Target, the dissimilatory sulfite reductase system component DsrT from an unclassified Terriglobia bacterium (possibly one domain of it): MQNLAQKRAAILEEWLERTLATYPSQTAGFFRNQKDRFRNPVGSTLKEGLATLLDEITGEMDLEKTRPAMESLVRMRAVQDFTAAQATSFVFALRQILNESSEGGCPAAWQTRIDSIALLAFDLYTKCREEIYQIKARAHRREVYVWERMSHRG

Starting design, a minibinder of 68 residues: DDDDEGIFIILAIAENIQFILFQGIMEIKKRSDDDDDDNEPRAEKLVELLLAVQSIIRPLKPKLKSSQ

A model of the two together, with the target as the first chain:
Amino acid sequence: MQNLAQKRAAILEEWLERTLATYPSQTAGFFRNQKDRFRNPVGSTLKEGLATLLDEITGEMDLEKTRPAMESLVRMRAVQDFTAAQATSFVFALRQILNESSEGGCPAAWQTRIDSIALLAFDLYTKCREEIYQIKARAHRREVYVWERMSHRG
Amino acid sequence: DDDDEGIFIILAIAENIQFILFQGIMEIKKRSDDDDDDNEPRAEKLVELLLAVQSIIRPLKPKLKSSQ
């Protein structure tokens, strides 16, 4: 049961590279190489989040670990103004990587977990975009209200 | 081409700033379940900063995206 452990680092490296492919190569290089998590939370979130997801998808699938990792990854990508497909495509890249790394392909149980994670990613993306939109709309209403009060009293 | 390295580094920094700002917005929203009266102006300022950063990035986005 430890064959995956020998391949883990290679799988994570490939998954990170495919996830970073949505950025220009020099930008991706910064996210990959800047080790200071305070200067590069995007890079740290990617590395830590992908590692957690791989371990849970191929292990116990603990939702208390999986959900926060997905929230961090998807919220980050949603705020970066990627489309839904771009923001969630990293989930499907893992299926491809595991199929390439495993003789006989990716196990059916892991594919079911990847499908569940993909659905969670769509829900998270949608909620994150809606939350930003609602906050912006509320701020706009306050700005208009202040302008109307100043103009009316003027 | 490869002479745009400075622009792509600035883009990486801006993406990190966006993420930090968004995390702050979400933290404020989580805490507002307890008391809602002081947190809305903070969230509005963070959203304004987030949108300002996005306006800096938006002209660079054609260079950023590699569509599938």

The site on DsrT was mostly helical. It took in the stretch from Tyr23 to Phe31, a loop and helix from Phe38 to Thr45, the segment from Ser72 to Asp81, and a helix face from Glu131 to Arg142. All structures and outcomes described here were computed, and none was measured in the laboratory.

Each trial made one or more swaps in the binder and was compared with the parent, the best design up to that point. The first parent was the starting design, which had no reliable modelled position on the target.

## Trial 1: position 12

Swapping Ala12 to Ile in the binder's first helix was expected to leave affinity about the same. The larger hydrophobic side chain did not settle the binder onto the target, so there were no dependable contacts to compare. The parent stayed.

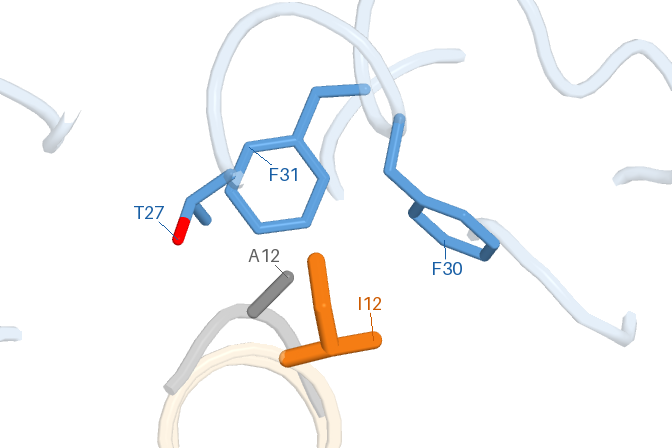
Ala12 to Ile near target Thr27, Phe30 and Phe31, with the old side chain gray, the new one orange and target residues blue. In every panel, a dashed line is a polar contact in that particular model; some don't hold up in repeat predictions, and the text doesn't count them.

## Trial 2: position 8

Phe8 to Thr, also in the first helix, made no appreciable difference to predicted affinity. With either the aromatic ring or the small polar side chain, the binder's placement remained uncertain, and the swap was set aside.

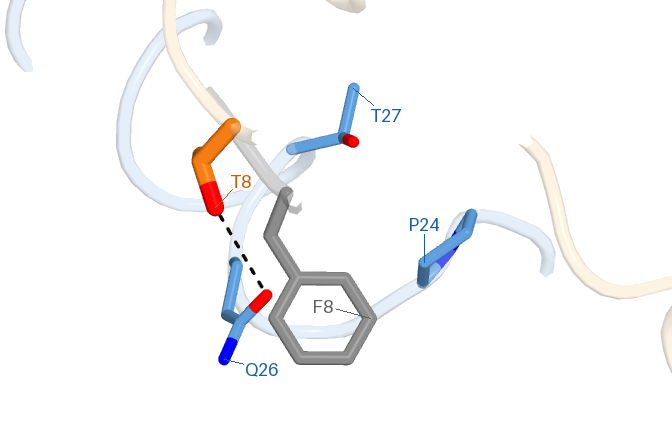
Phe8 to Thr, with target Pro24, Gln26 and Thr27.

## Trial 3: position 15

Glu15 to Gln was expected to enhance affinity. The binder now took a defined position, with Gln15 of the first helix lightly brushing target Tyr23, Thr27, Phe31, Val42 and Gln80. Those neighbors were uncharged and partly hydrophobic, so a neutral amide probably cost less to bury than a carboxylate of similar size. This variant became the parent.

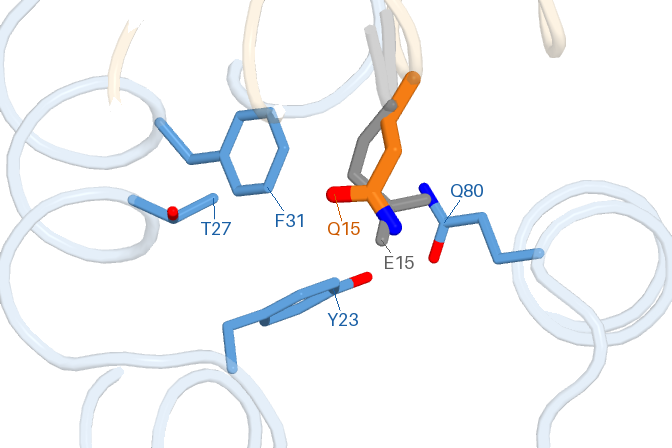
Glu15 to Gln among target Tyr23, Thr27, Phe31 and Gln80.

## Trial 4: position 64

Leu64 to Phe, in the third helix, was predicted to reduce affinity. Leu64 had rested against target Pro24, whereas the variant could no longer be placed reliably. The rigid ring may have fitted poorly where leucine had sat, although no contacts remained to show this. Leu64 was kept.

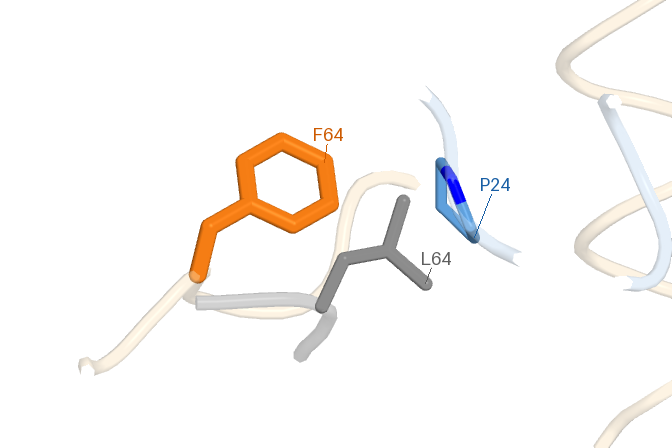
Leu64 to Phe beside target Pro24, with the variant laid onto the earlier design's pose.

## Trial 5: position 8

With Phe8 to Glu, affinity was expected to rise greatly. Phe8 had packed against target Pro24 and Gln26 while its backbone hydrogen-bonded to Thr27. Glu8 preserved all of this and added hydrogen bonds to the target backbone at Ser25 and Gln26. Elsewhere, binder Lys61 gained a hydrogen bond to the backbone of target Gln80.

Backbone NH groups at the start of a helix lack their usual partners, and a carboxylate can cap them, which plausibly explained the gain. Glu8 was carried forward.

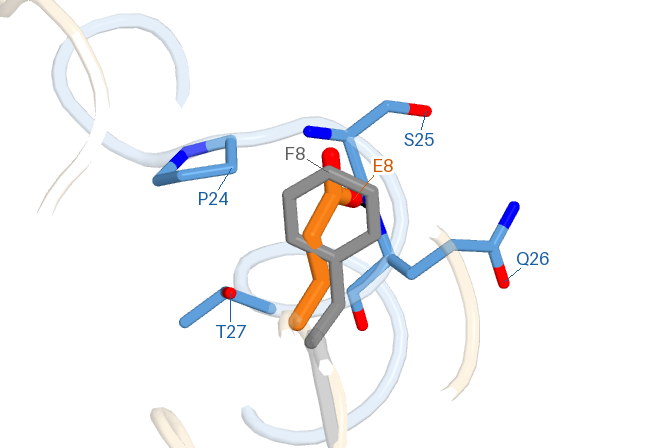
Phe8 to Glu, with target Pro24, Ser25, Gln26 and Thr27.

## Trial 6: position 29

Lys29 to Tyr was expected to have little effect on affinity. The lysine, in the first helix, had only grazed target Glu131 and Gln134, while the tyrosine lay against Ile135. A new hydrophobic contact evidently did not guarantee an advantage, and the parent was unchanged.

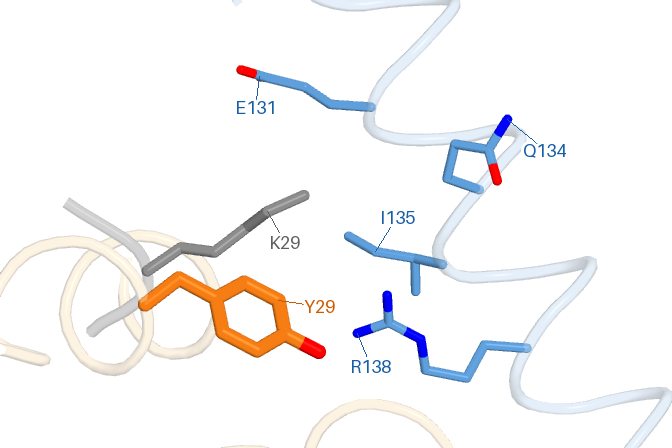
Lys29 to Tyr near target Glu131, Gln134, Ile135 and Arg138.

## Trial 7: positions 8, 12, 19 and 51

Together, Glu8 to Ala, Ala12 to Glu, Phe19 to Glu and Leu51 to Phe were expected to reduce affinity sharply. The binder lost its defined position. In the parent, Glu8 had bonded to the target backbone, Ala12 had sat against target Thr27, Phe30 and Phe31, and Phe19 against Pro41, Val42, Thr45 and Met76. Leu51, in the second helix, had just reached target Lys136 and Ala139.

Removing the cap and putting charges into largely nonpolar surroundings could each have hurt, but no single swap could be blamed. All were discarded.

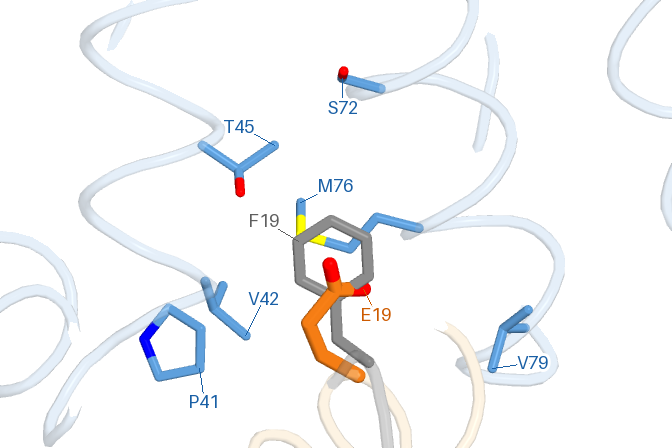
Phe19 to Glu, with target Pro41, Val42, Thr45, Ser72, Met76 and Val79.

## Trial 8: position 5

Predicted affinity was essentially unchanged by Glu5 to Asn. Both side chains leaned on target Gln26 from near the start of the first helix, suggesting that this contact needed neither the charge nor the extra length. Glu5 remained.

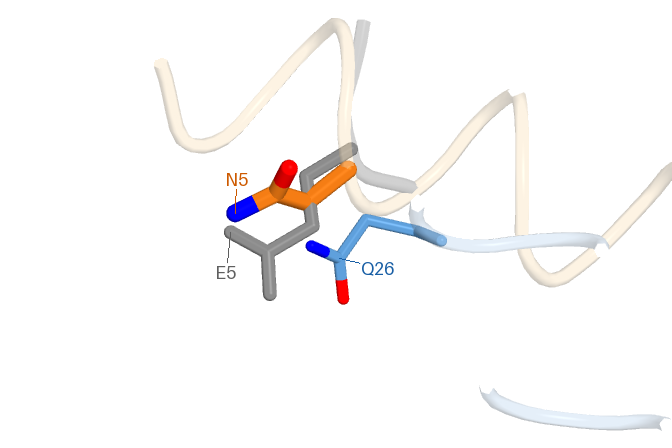
Glu5 to Asn next to target Gln26.

## Trial 9: position 16

Asn16 to Met was expected to reduce affinity by a large margin. From the middle of the first helix, Asn16 had hydrogen-bonded to target Asn40 and the backbone of Val42, while nestling against both and Pro41. The methionine variant had no dependable placement. Being longer and lacking an amide, methionine probably could neither fit the same space nor satisfy its polar groups. The parent stood.

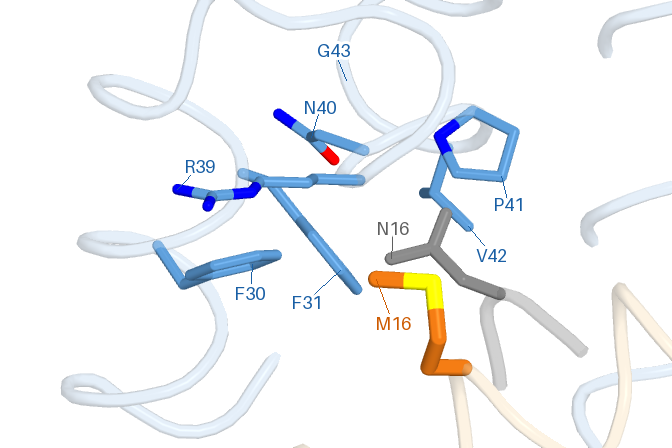
Asn16 to Met, with target Phe30, Phe31 and Arg39 through Gly43.

## Trial 10: position 65

For Lys65 to Tyr, in the third helix, the expected affinity was about that of the parent. Lys65 had made only glancing contact with target Gln86. Tyr65 packed against Phe82 and hydrogen-bonded to the backbone of Asp81 and Phe82. The contacts did not explain why this brought no benefit, and the swap was not retained.

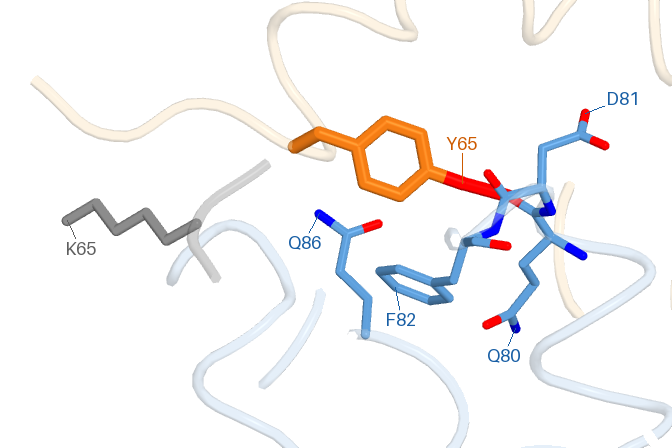
Lys65 to Tyr near target Gln80, Asp81, Phe82 and Gln86, with the old binder laid onto the new pose.

## Trial 11: positions 11, 18, 22 and 62

A large drop in affinity was predicted for Leu11 to Ser, Gln18 to Phe, Phe22 to Leu and Pro62 to Tyr in combination. Leu11 had covered target Pro24 and Thr27, and Pro62, in a binder loop, had also met Pro24. Gln18 had lain against target Val79 and bonded to its backbone, while Phe22 had packed against Arg75, Val79, Ile132 and Ile135.

The variant could not be positioned with confidence. Several parts of the interface had changed at once, so the cause was unresolved, and none of the swaps was kept.

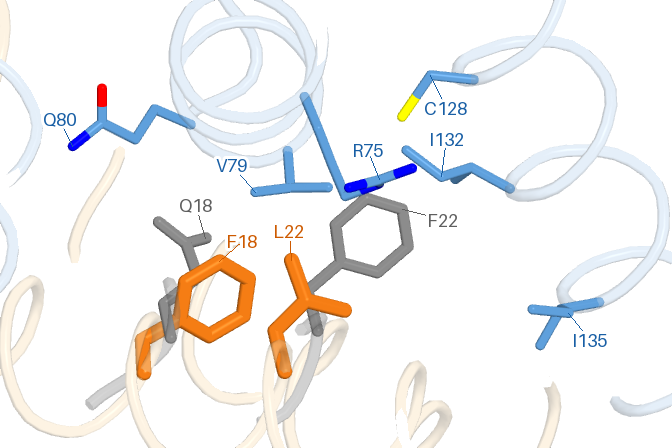
Phe22 to Leu and Gln18 to Phe, with target Arg75, Val79, Gln80, Cys128, Ile132 and Ile135.

## Trial 12: position 19

On its own, Phe19 to Asp was expected to reduce affinity severely. The ring had packed against target Pro41, Val42, Thr45 and Met76, and without it no reliable complex emerged. A short, charged side chain likely left this hydrophobic patch unfilled and was costly to strip of water. The same reasoning would apply to the glutamate in trial 7. Phe19 stayed.

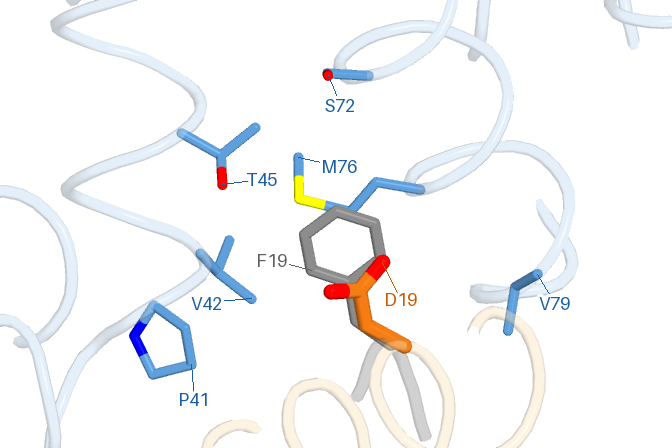
Phe19 to Asp amid target Pro41, Val42, Thr45, Ser72, Met76 and Val79.

## Trial 13: position 22

Phe22 to Tyr lowered the expected affinity. Tyr22 still packed against target Arg75, Val79 and Ile132, exchanged Ile135 for Cys128, and hydrogen-bonded to Arg75. However, binder Gln23 lost its own hydrogen bond to Arg75, Met26 lost its packing there, and Gln18 no longer packed against target Val79.

Binder Glu40 gained a salt bridge to target Arg138, and binder Gln15 and Glu44 gained packing on Tyr23 and Ile135, respectively. Accommodating the hydroxyl seemed to rearrange the interface at a net cost, and Phe22 was retained.

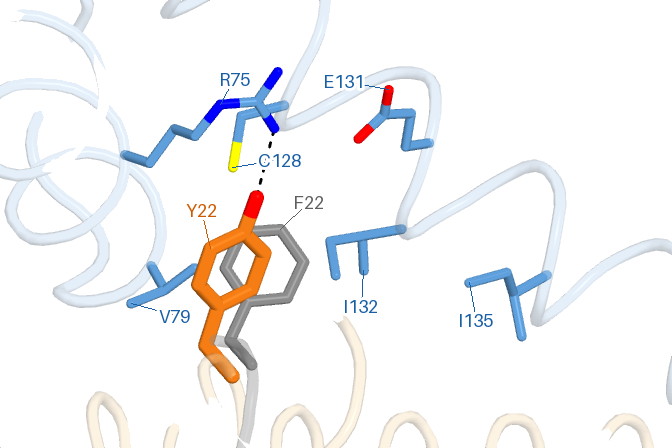
Phe22 to Tyr, with target Arg75, Val79, Cys128, Glu131, Ile132 and Ile135.

## Trial 14: position 8

Glu8 to Asp was expected to reduce affinity greatly. Asp8 still touched target Gln26, and its backbone still bonded to Thr27, but the hydrogen bonds to the backbone of Ser25 and Gln26 disappeared. Both it and binder Leu11 lost their packing on Pro24. A new salt bridge from binder Glu40 to target Arg138 did not compensate.

Aspartate has the same charge but is one methylene shorter, so reach appeared to be decisive. Glu8 was kept.

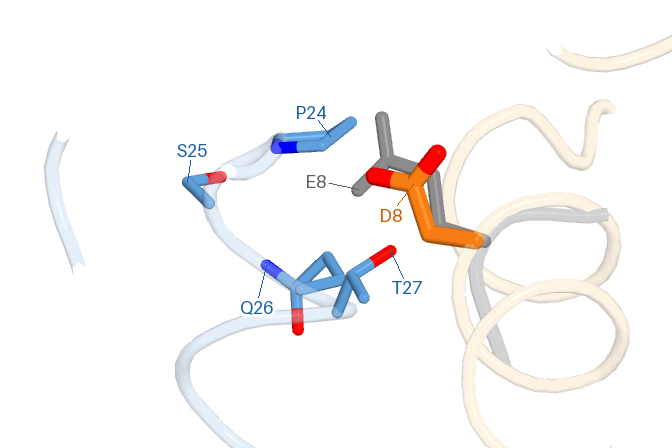
Glu8 to Asp beside target Pro24, Ser25, Gln26 and Thr27.

## Trial 15: positions 4, 13, 18 and 23

Asp4 to Leu, Ile13 to Lys, Gln18 to Glu and Gln23 to Asn, all in the first helix, were jointly expected to enhance affinity. Position 4 had no persistent target contact before or after. Lys13 lay against target Phe30 as isoleucine had, presumably through its hydrocarbon stem. Glu18 kept the packing on target Val79 but lost the hydrogen bond to its backbone, which binder Gln54 now bonded instead. Asn23 merely skimmed target Arg75, where Gln23 had hydrogen-bonded, and binder Phe22 lost contact with Ile135.

These contacts did not clearly account for the gain, and no swap could be credited individually. All four passed into the new parent.

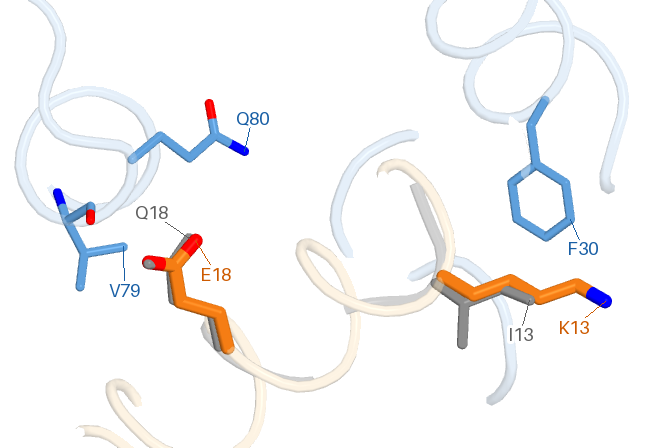
Gln18 to Glu and Ile13 to Lys, with target Phe30, Val79 and Gln80.

## Trial 16: position 44

Glu44 to Asp, in the second helix, was expected to leave affinity much as it was. Both residues packed against target Arg142 and formed a salt bridge with it. Asp44 also paired with Arg138, and binder Lys29 no longer sat close to that arginine's like charge. Such gains may have counted for little because water screens exposed charges. The parent kept Glu44.

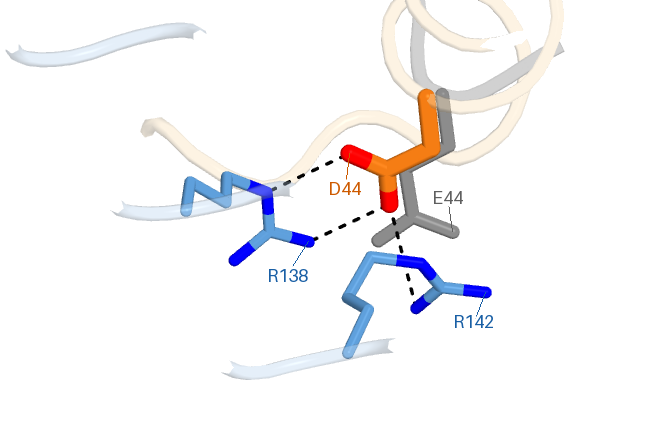
Glu44 to Asp facing target Arg138 and Arg142.

## Trial 17: position 22

No real change in affinity was expected from Phe22 to Leu. Leucine packed against target Arg75, Val79 and Ile132 just as phenylalanine did, suggesting that this position needed nonpolar bulk more than an aromatic ring. That also made it a less likely cause of the loss in trial 11, although the parent had since changed. The swap was not adopted.

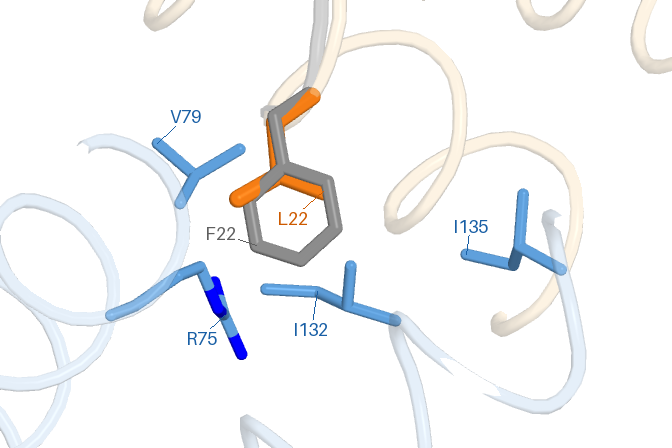
Phe22 to Leu, with target Arg75, Val79, Ile132 and Ile135.

## The resulting design

The best design overall came from trial 15: DDDLEGIEIILAKAQNIEFILFNGIMEIKKRSDDDDDDNEPRAEKLVELLLAVQSIIRPLKPKLKSSQ

It carried Glu15 to Gln, Phe8 to Glu, Asp4 to Leu, Ile13 to Lys, Gln18 to Glu and Gln23 to Asn. Its interface was modelled with confidence, and its expected affinity was far above that of the starting design.

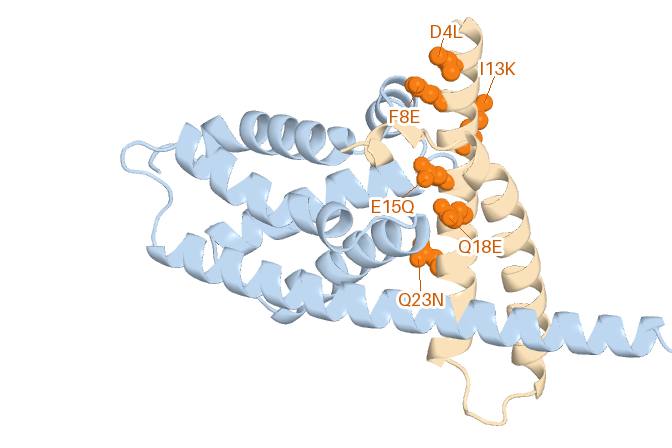
The whole final complex, with the target pale blue, the binder pale orange and side chains that differ from the start as orange spheres.

## What DsrT asked of a binder

The predictions favored an interface carried mainly by the binder's first helix. Position 8 did best with glutamate, long enough to reach the target backbone at Ser25 and Gln26. Position 15 preferred neutral glutamine to glutamate, and position 16 favored asparagine, whose amide bonded to the target around Asn40. Position 19 suited a large hydrophobic residue against target Pro41, Val42 and Met76, while position 22 accepted phenylalanine or leucine against Val79 and Ile132.

Binder Leu11 and Ala12 supplied packing around target Thr27, Gln54 and Lys61 bonded to the backbone at target Val79 and Gln80, and Glu44 paired with target Arg142, although the worth of each contact was not isolated. Positions 5, 29, 44 and 65 tolerated the alternatives tried, with no predicted reward for extra contacts.

The predictions disfavored shortening Glu8, replacing Asn16 with methionine, placing an acidic residue at position 19, adding a hydroxyl to Phe22, and enlarging Leu64 to phenylalanine.